Client: My target is a RiboL-PSP-HEPN domain-containing protein, and I have a 69-residue minibinder for it. What is the site like?

Target sequence: MNNISTLANKIRDYVFLNYKQVYKNKCKNSPDEWNRYCVSIDTLGDTVEALIHFESKGLGNNDEEKYIKLYGVLQAVFLQQDSIISLYEIFVDKFENISLNIDDWKEIRELRNLTVGHPIEMKRAGATKRCFINRQSITSQCFQLMIWNKSKNKDEFEDIDFEKLYSNYKKEATAILEQIYSTLTT

Starting binder: MSRKMKDLLRQLPRLIPFLEDGDEEIKKKIQKIIDEMEELLKDSKDDDDMSEDDAKFVRKVIKKVREDL

Co-folded model of the target and the binder:
Amino acid sequence: MNNISTLANKIRDYVFLNYKQVYKNKCKNSPDEWNRYCVSIDTLGDTVEALIHFESKGLGNNDEEKYIKLYGVLQAVFLQQDSIISLYEIFVDKFENISLNIDDWKEIRELRNLTVGHPIEMKRAGATKRCFINRQSITSQCFQLMIWNKSKNKDEFEDIDFEKLYSNYKKEATAILEQIYSTLTT
Amino acid sequence: MSRKMKDLLRQLPRLIPFLEDGDEEIKKKIQKIIDEMEELLKDSKDDDDMSEDDAKFVRKVIKKVREDL
């Protein structure tokens, strides 16, 4: 998380020292867009602090603590993604036009949608899914999902290598923030 | 960097774009924030919570905002 933290601080510092130019040229003299920037950079900073705490302390020592902390981590990543999407759209372009590889970014975001957002009912490609985390499977590095697929009338099991997915998310998020900072400073 | 300084660095950008509107209430709020930031910088010389890079950044912010007041 340190690379994301460094880039967040670099963006904040540049915008602070050049606020008249940024407000005029990137925020179009719009108080609403400037407020959107302020909320986005603050949310990015808060989620960095939360995820540094997770990286230092892990998920705890019992199944209940691991369960609630896993939700907290997935939600913190989701909020961080929203903040980075917002900054990208203010400084660079519509996020749908991004050319960088974001496959693991999308995968971790979908994982949050299946587990935290819509676990009881999720519709994907016309299929309804229900998702349960196997509480006894949760470690600091991985966990198992049980996924009901209504179209198949069948439970499916998916092993999540969260350490790898999270590590790859951080690399992709870093690359996006590098593009934001490069565009901001040129 | 202390929590108090972080809070001041979050409040300040929300007011700065409105300096040119001539609103005296906003100018007073900004001056109060800047004065609090300077006081925290003086205290941090006796405290290990503030890195030299953070202190340099905060001094640049104070200088920039004061030039615009």

Consultant: It is a helical surface with a hydrophobic patch around target Phe16, Leu17, Tyr19, Tyr23 and Trp34, and an acidic stretch formed by Asp42, Asp46 and Glu49. The binder meets it with its first and third helices. All structures and binding effects here are computed predictions, with no experimental measurement behind them. Each design is compared with the working design, meaning the best so far.

Client: What does the substitution Lys28Arg do to the starting binder?

Consultant: Predicted affinity is essentially unchanged. Position 28 lies in the binder's second helix, where neither lysine nor arginine keeps up any contact with the target. The starting binder remains the working design.

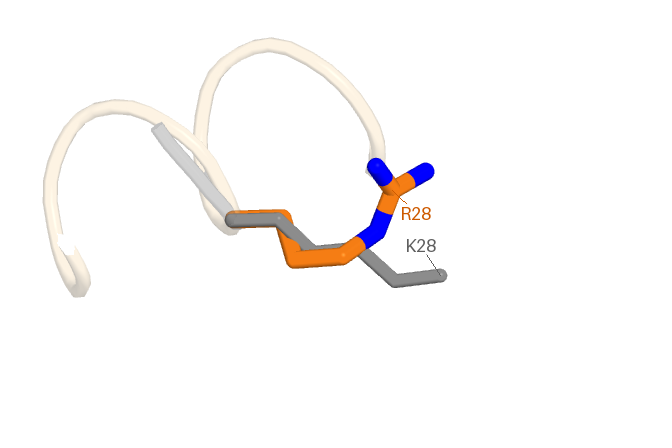
Lys28Arg, with the old side chain gray and the new one orange; target residues, blue in close-ups, are too distant to appear here. Throughout, dashed lines are the polar contacts of just the one model drawn; the discussion ignores those that don't recur across predictions.

Client: And Lys64Leu, in the third helix?

Consultant: Predicted affinity holds level. Leucine keeps lysine's contact with target Tyr19 and adds target Leu17, but binder Glu20 loses its salt bridge to target Lys20. The gain and loss may cancel, and Lys64 stays.

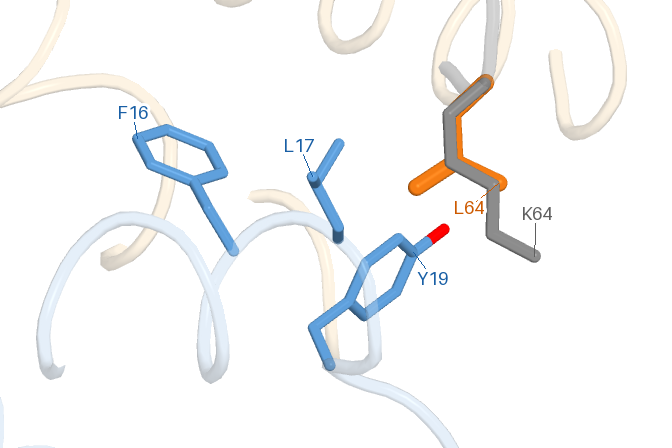
Lys64Leu beside target Phe16, Leu17 and Tyr19.

Client: What about Ser44Ala with Lys60Arg?

Consultant: The pair makes no real difference to predicted affinity and is dropped. Binder position 44, in the second helix, has no lasting target contact either way. In the third helix, arginine rests on target Leu17 as lysine does, while the bridge from binder Glu20 to target Lys20 disappears.

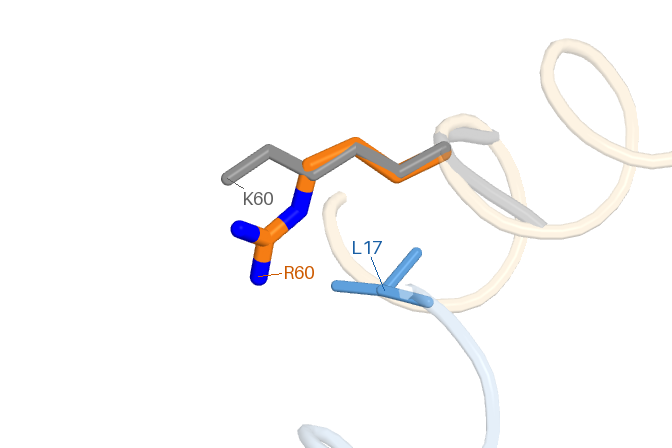
Lys60Arg next to target Leu17.

Client: Suppose Lys60Arg and Lys64Leu come together?

Consultant: Predicted affinity again stays about the same. Both new side chains touch target Leu17, Leu64 also meets target Tyr19, and binder Glu20 loses its bridge. The added hydrophobic contact brings no net benefit, so neither substitution is kept.

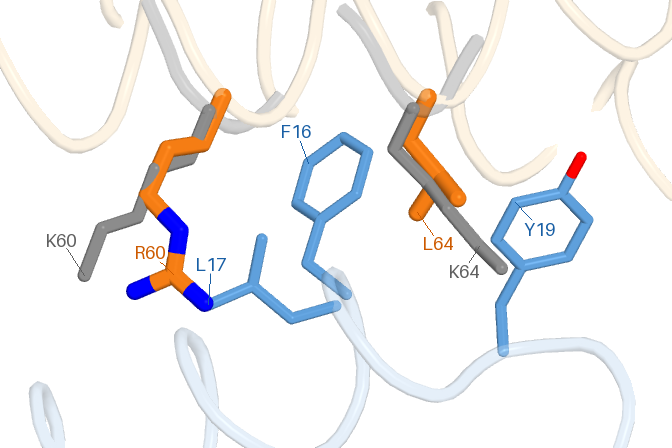
Lys64Leu and Lys60Arg with target Phe16, Leu17 and Tyr19.

Client: How does Lys6Asn with Phe57Asn fare?

Consultant: Predicted affinity falls sharply. In the binder's first helix, Lys6 forms a salt bridge with target Glu49, which asparagine only grazes. In the third, Phe57 lies against target Arg12, Asp13 and Phe16, whereas asparagine just brushes Asp13. A charge pair and a broad aromatic surface vanish together, so the blame cannot be divided. Both are rejected.

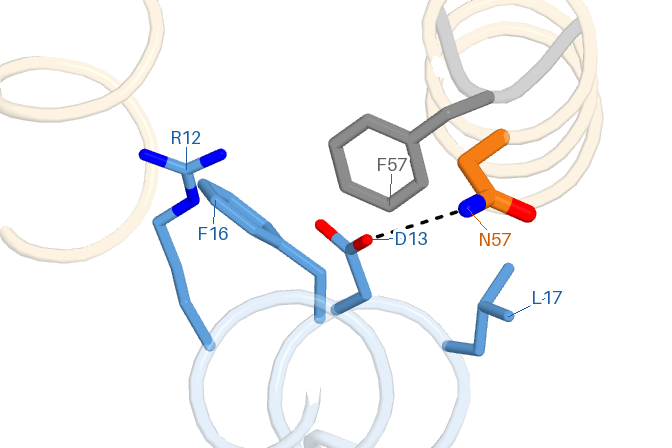
Phe57Asn facing target Arg12, Asp13, Phe16 and Leu17.

Client: What happens with Leu12Phe and Glu20Ala, both in the first helix?

Consultant: There is no clear shift in predicted affinity. Phenylalanine keeps leucine's contact with target Phe16 and reaches Tyr19, while alanine gives up the bridge to target Lys20. Nearby, binder Ile16 gains target Trp34, and binder Pro17 replaces Phe18 against target Pro31. Extra packing may offset the lost charge pair, but the working design stays as it is.

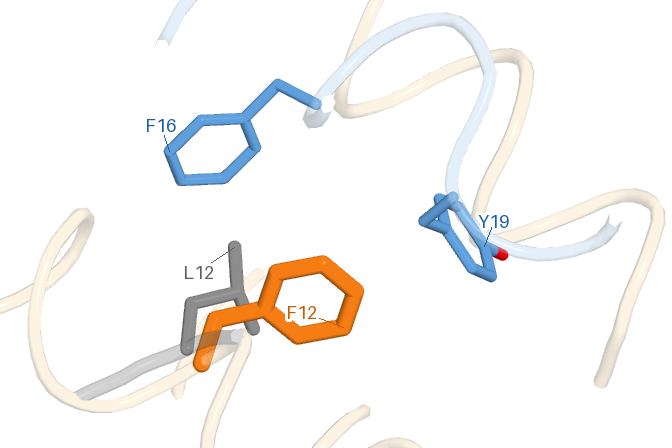
Leu12Phe near target Phe16 and Tyr19.

Client: And Pro13Tyr with Val61Ile?

Consultant: Predicted affinity rises, and this becomes the working design. Binder Pro13, in the first helix, touches target Phe16 and makes a backbone hydrogen bond to target Trp34. Tyrosine keeps both, spreads onto target Arg12, Cys38, Ile41 and Asp42, and hydrogen-bonds to Asp42. In the third helix, Ile61 meets target Phe16 as valine does.

Elsewhere, binder Arg3 gains salt bridges to target Asp46 and Glu49, binder Phe18 reaches target Tyr23, and binder Phe57 leaves target Phe16. The new contacts could help, as could removing proline from a helix, but this design alone cannot separate the two substitutions.

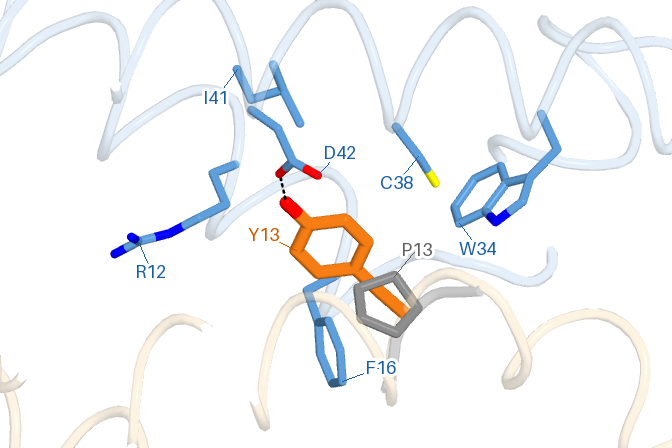
Pro13Tyr among target Arg12, Phe16, Trp34, Cys38, Ile41 and Asp42.

Client: From there, what does Arg14Glu do?

Consultant: It makes predicted affinity fall. Binder Arg14, in the first helix, lies on target Cys38 and pairs with Asp42. Glutamate still touches Cys38 but puts a negative charge beside Asp42, which probably repels it. Binder Arg3 also loses its bridges, and binder Tyr13 no longer packs against Asp42. Arg14 is retained.

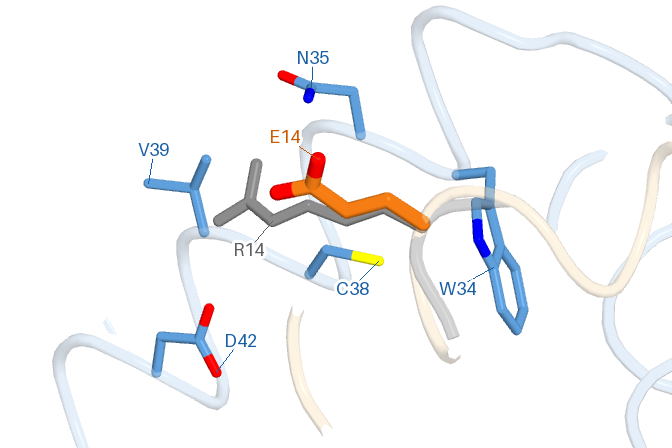
Arg14Glu with target Trp34, Asn35, Cys38, Val39 and Asp42.

Client: How about Arg10Lys together with Arg14Tyr?

Consultant: Predicted affinity falls, so both arginines stay. Binder Arg10, a helical turn from Arg14, bridges to target Asp42 and Asp46 and hydrogen-bonds to the Asp42 backbone. Lysine still touches Asp42 but bridges only to Asp46. Tyr14 keeps target Cys38 and trades the Asp42 salt bridge for a hydrogen bond. Binder Arg3 also loses target Asp46, and binder Tyr13 loses target Arg12. Poorer pairing with the acidic stretch is a plausible cause.

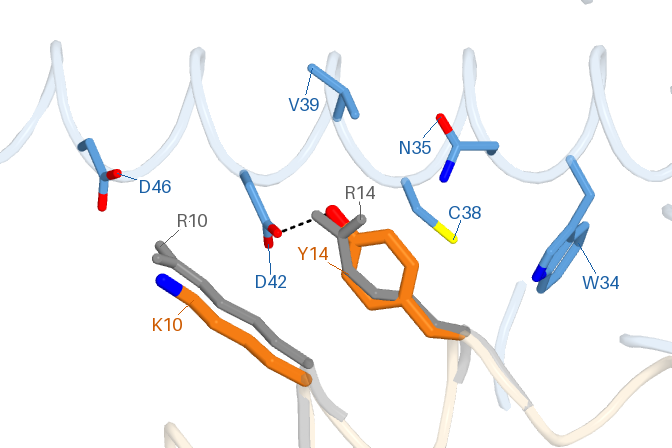
Arg14Tyr and Arg10Lys opposite target Cys38, Asp42 and Asp46.

Client: What comes of Tyr13His with Arg14Lys?

Consultant: Predicted affinity is about even, and neither is adopted. Histidine keeps target Phe16 and the backbone bond to Trp34, exchanging tyrosine's other contacts for packing against target Trp34 and Tyr37. Lysine touches target Cys38 without bridging to Asp42. Binder Phe57 regains target Phe16, while binder Arg3 loses target Asp46. Perhaps a positive charge at 14 is enough, or the changes compensate for each other.

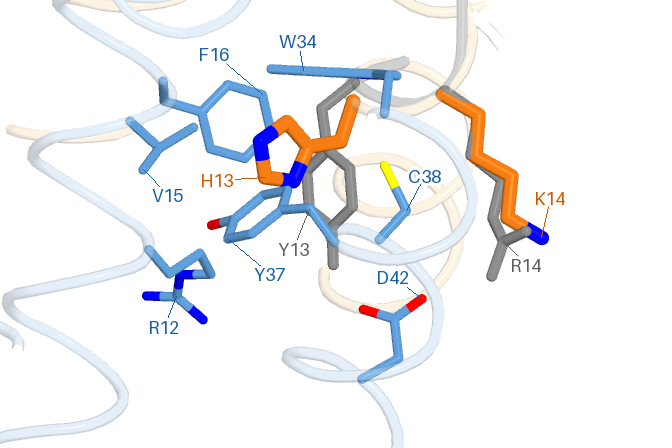
Tyr13His and Arg14Lys amid target Phe16, Trp34, Tyr37, Cys38 and Asp42.

Client: And Arg10Gly with Tyr13Trp?

Consultant: Here predicted affinity falls. Glycine loses arginine's hold on target Asp42 and Asp46, and may also loosen the helix. Tryptophan, for all its size, keeps only target Phe16 and the backbone bond to Trp34, and binder Leu12 comes off Phe16. Either substitution could be responsible, and neither is kept.

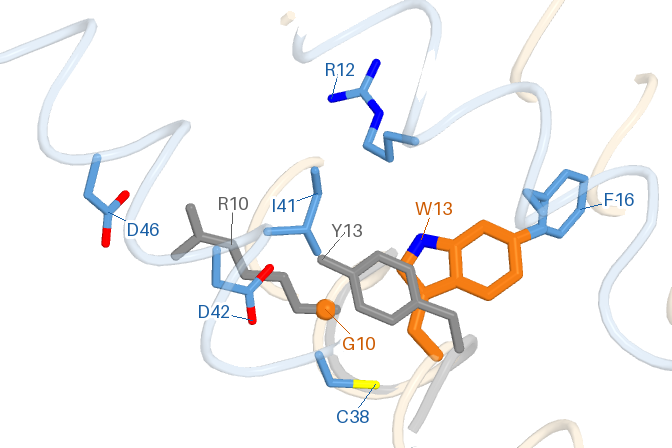
Tyr13Trp and Arg10Gly near target Phe16, Cys38, Asp42 and Asp46.

Client: What if Ile61Val restores the original valine?

Consultant: Predicted affinity hardly moves. Either side chain sits against target Phe16, although with valine binder Arg3 loses target Glu49 and binder Lys60 loses target Leu17. This suggests that the earlier gain comes mainly from Pro13Tyr. The working design keeps Ile61.

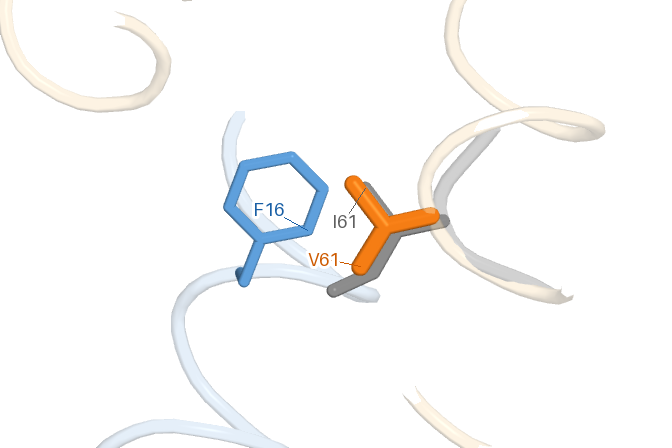
Ile61Val against target Phe16.

Client: What does Arg14Leu give?

Consultant: A large fall in predicted affinity, so it is rejected. Leucine preserves the contact with target Cys38 but cannot pair with Asp42. Binder Arg3 loses its bridges and binder Tyr13 leaves Cys38, though binder Phe57 gains target Arg12. Packing alone seems insufficient at position 14. The contacts do not explain why leucine costs more than glutamate.

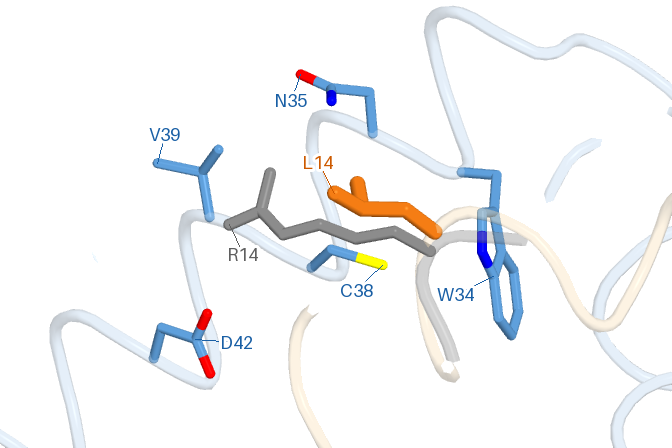
Arg14Leu with target Trp34, Asn35, Cys38, Val39 and Asp42.

Client: And Tyr13Ala?

Consultant: Predicted affinity rises, and Ala13 enters the working design. Alanine sheds tyrosine's contacts with target Arg12, Cys38, Ile41 and Asp42, keeping just Phe16 and the backbone bond to Trp34. Meanwhile, binder Phe57 returns to target Phe16.

The ring's extra contacts therefore appear dispensable. Tyrosine's advantage may lie in replacing proline, which lacks the backbone NH that a helix uses for hydrogen bonding. Alanine favors helices strongly, and its small size may also let the binder settle around Phe16.

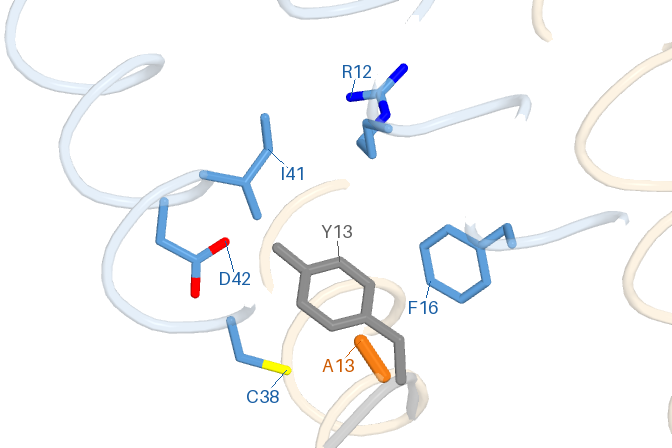
Tyr13Ala among target Arg12, Phe16, Cys38, Ile41 and Asp42.

Client: On that background, how do Arg10Tyr and Arg14Ile fare?

Consultant: Together they make predicted affinity fall. Tyrosine lies against target Cys38 and Asp42, and isoleucine only skims target Trp34 and Cys38. Neither can replace the arginines' salt bridges to the acidic stretch, which is the likely cost. Both are discarded.

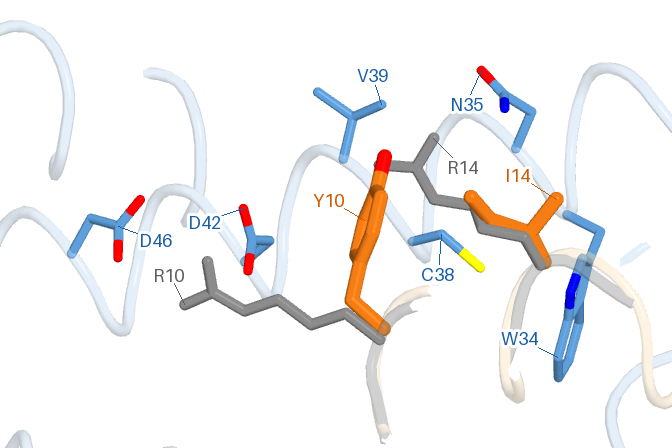
Arg10Tyr and Arg14Ile facing target Trp34, Cys38, Asp42 and Asp46.

Client: What about Lys60Arg by itself?

Consultant: It leaves predicted affinity much as it is. Both long side chains lean on target Leu17, and arginine finds no new partner. Lys60 stays.

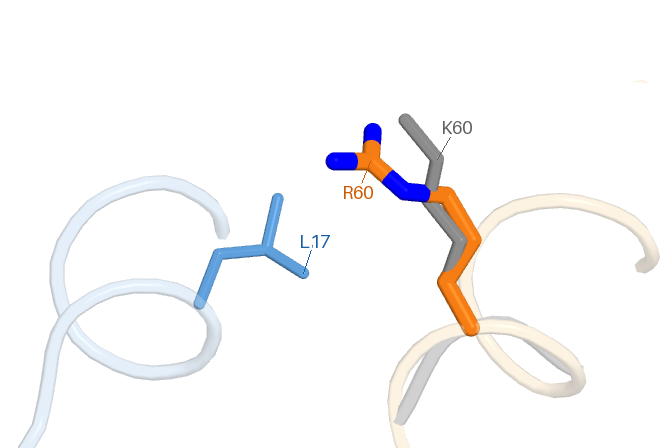
Lys60Arg alongside target Leu17.

Client: And Lys6Asp with Glu24Pro?

Consultant: Predicted affinity holds steady, and the pair is not carried forward. Binder position 6 switches partners: lysine bridges to target Glu49, aspartate to target Arg12. One charge pair may stand in for the other. Binder position 24, in the second helix, makes no persistent target contact with either residue.

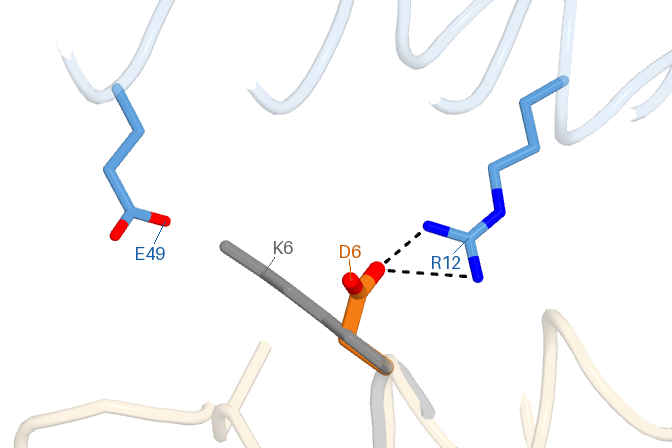
Lys6Asp with target Arg12 and Glu49.

Client: What happens with Met1Asp and Lys6Trp?

Consultant: Predicted affinity falls, and neither is kept. Met1, in the binder's opening loop, lightly touches target Arg12, and aspartate loses even that. Tryptophan rests against Arg12 but gives up the bridge to target Glu49. Losing a charge pair at position 6 may matter, though Met1Asp could also contribute.

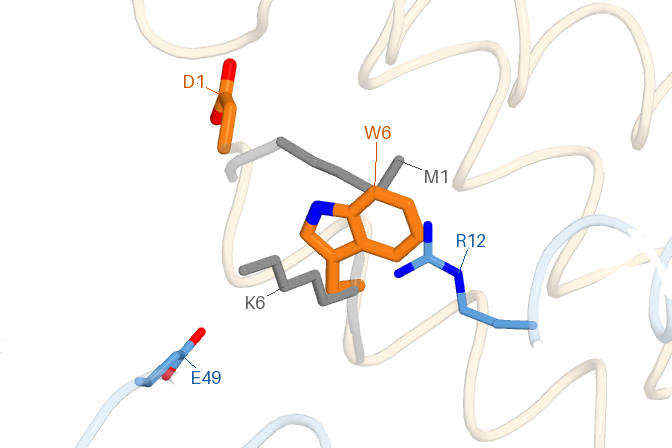
Lys6Trp and Met1Asp with target Arg12 and Glu49.

Client: Which design is best overall?

Consultant: The one carrying Pro13Ala and Val61Ile relative to the start. Its predicted affinity is far higher than the starting binder's, and its interface is modelled with confidence.

Final binder: MSRKMKDLLRQLARLIPFLEDGDEEIKKKIQKIIDEMEELLKDSKDDDDMSEDDAKFVRKIIKKVREDL

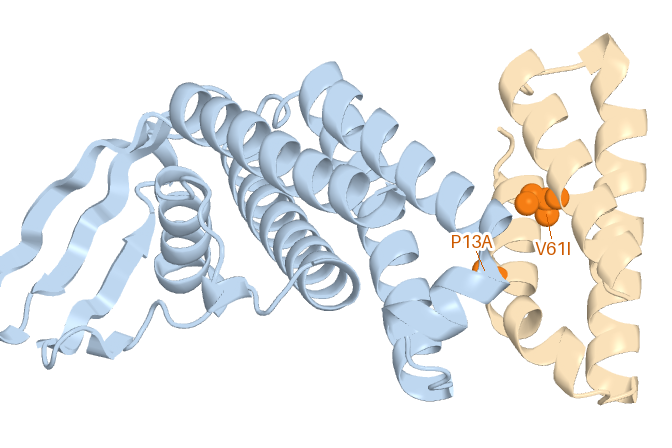
The whole final complex, with the target pale blue, the binder pale orange and the side chains changed by Pro13Ala and Val61Ile as orange spheres.

Client: So what does this target want from a binder?

Consultant: The predictions favor hydrophobic packing around target Phe16, supplied by binder Leu9, Leu12, Ala13, Phe57 and Ile61. Small, helix-forming alanine does best among the residues tried at 13, while valine and isoleucine serve about equally at 61. Binder Ile16, Pro17 and Phe18 extend the packing over target Tyr19, Tyr23, Pro31 and Trp34, though no substitution tests them.

They also favor positive charge facing target Asp42, Asp46 and Glu49, from binder Arg14 and Arg10, with Arg3 and Lys6 alongside. The evidence is most direct for Arg14. Around target Leu17, Tyr19 and Lys20, binder positions 20, 60 and 64 tolerate the changes tried, and Asp68 adds untested polar contacts.

The predictions argue against an acidic or purely hydrophobic residue at binder position 14, and against proline at 13. Less certainly, because those substitutions come in pairs, they discourage replacing Arg10, putting a small polar residue at 57, or leaving position 6 uncharged.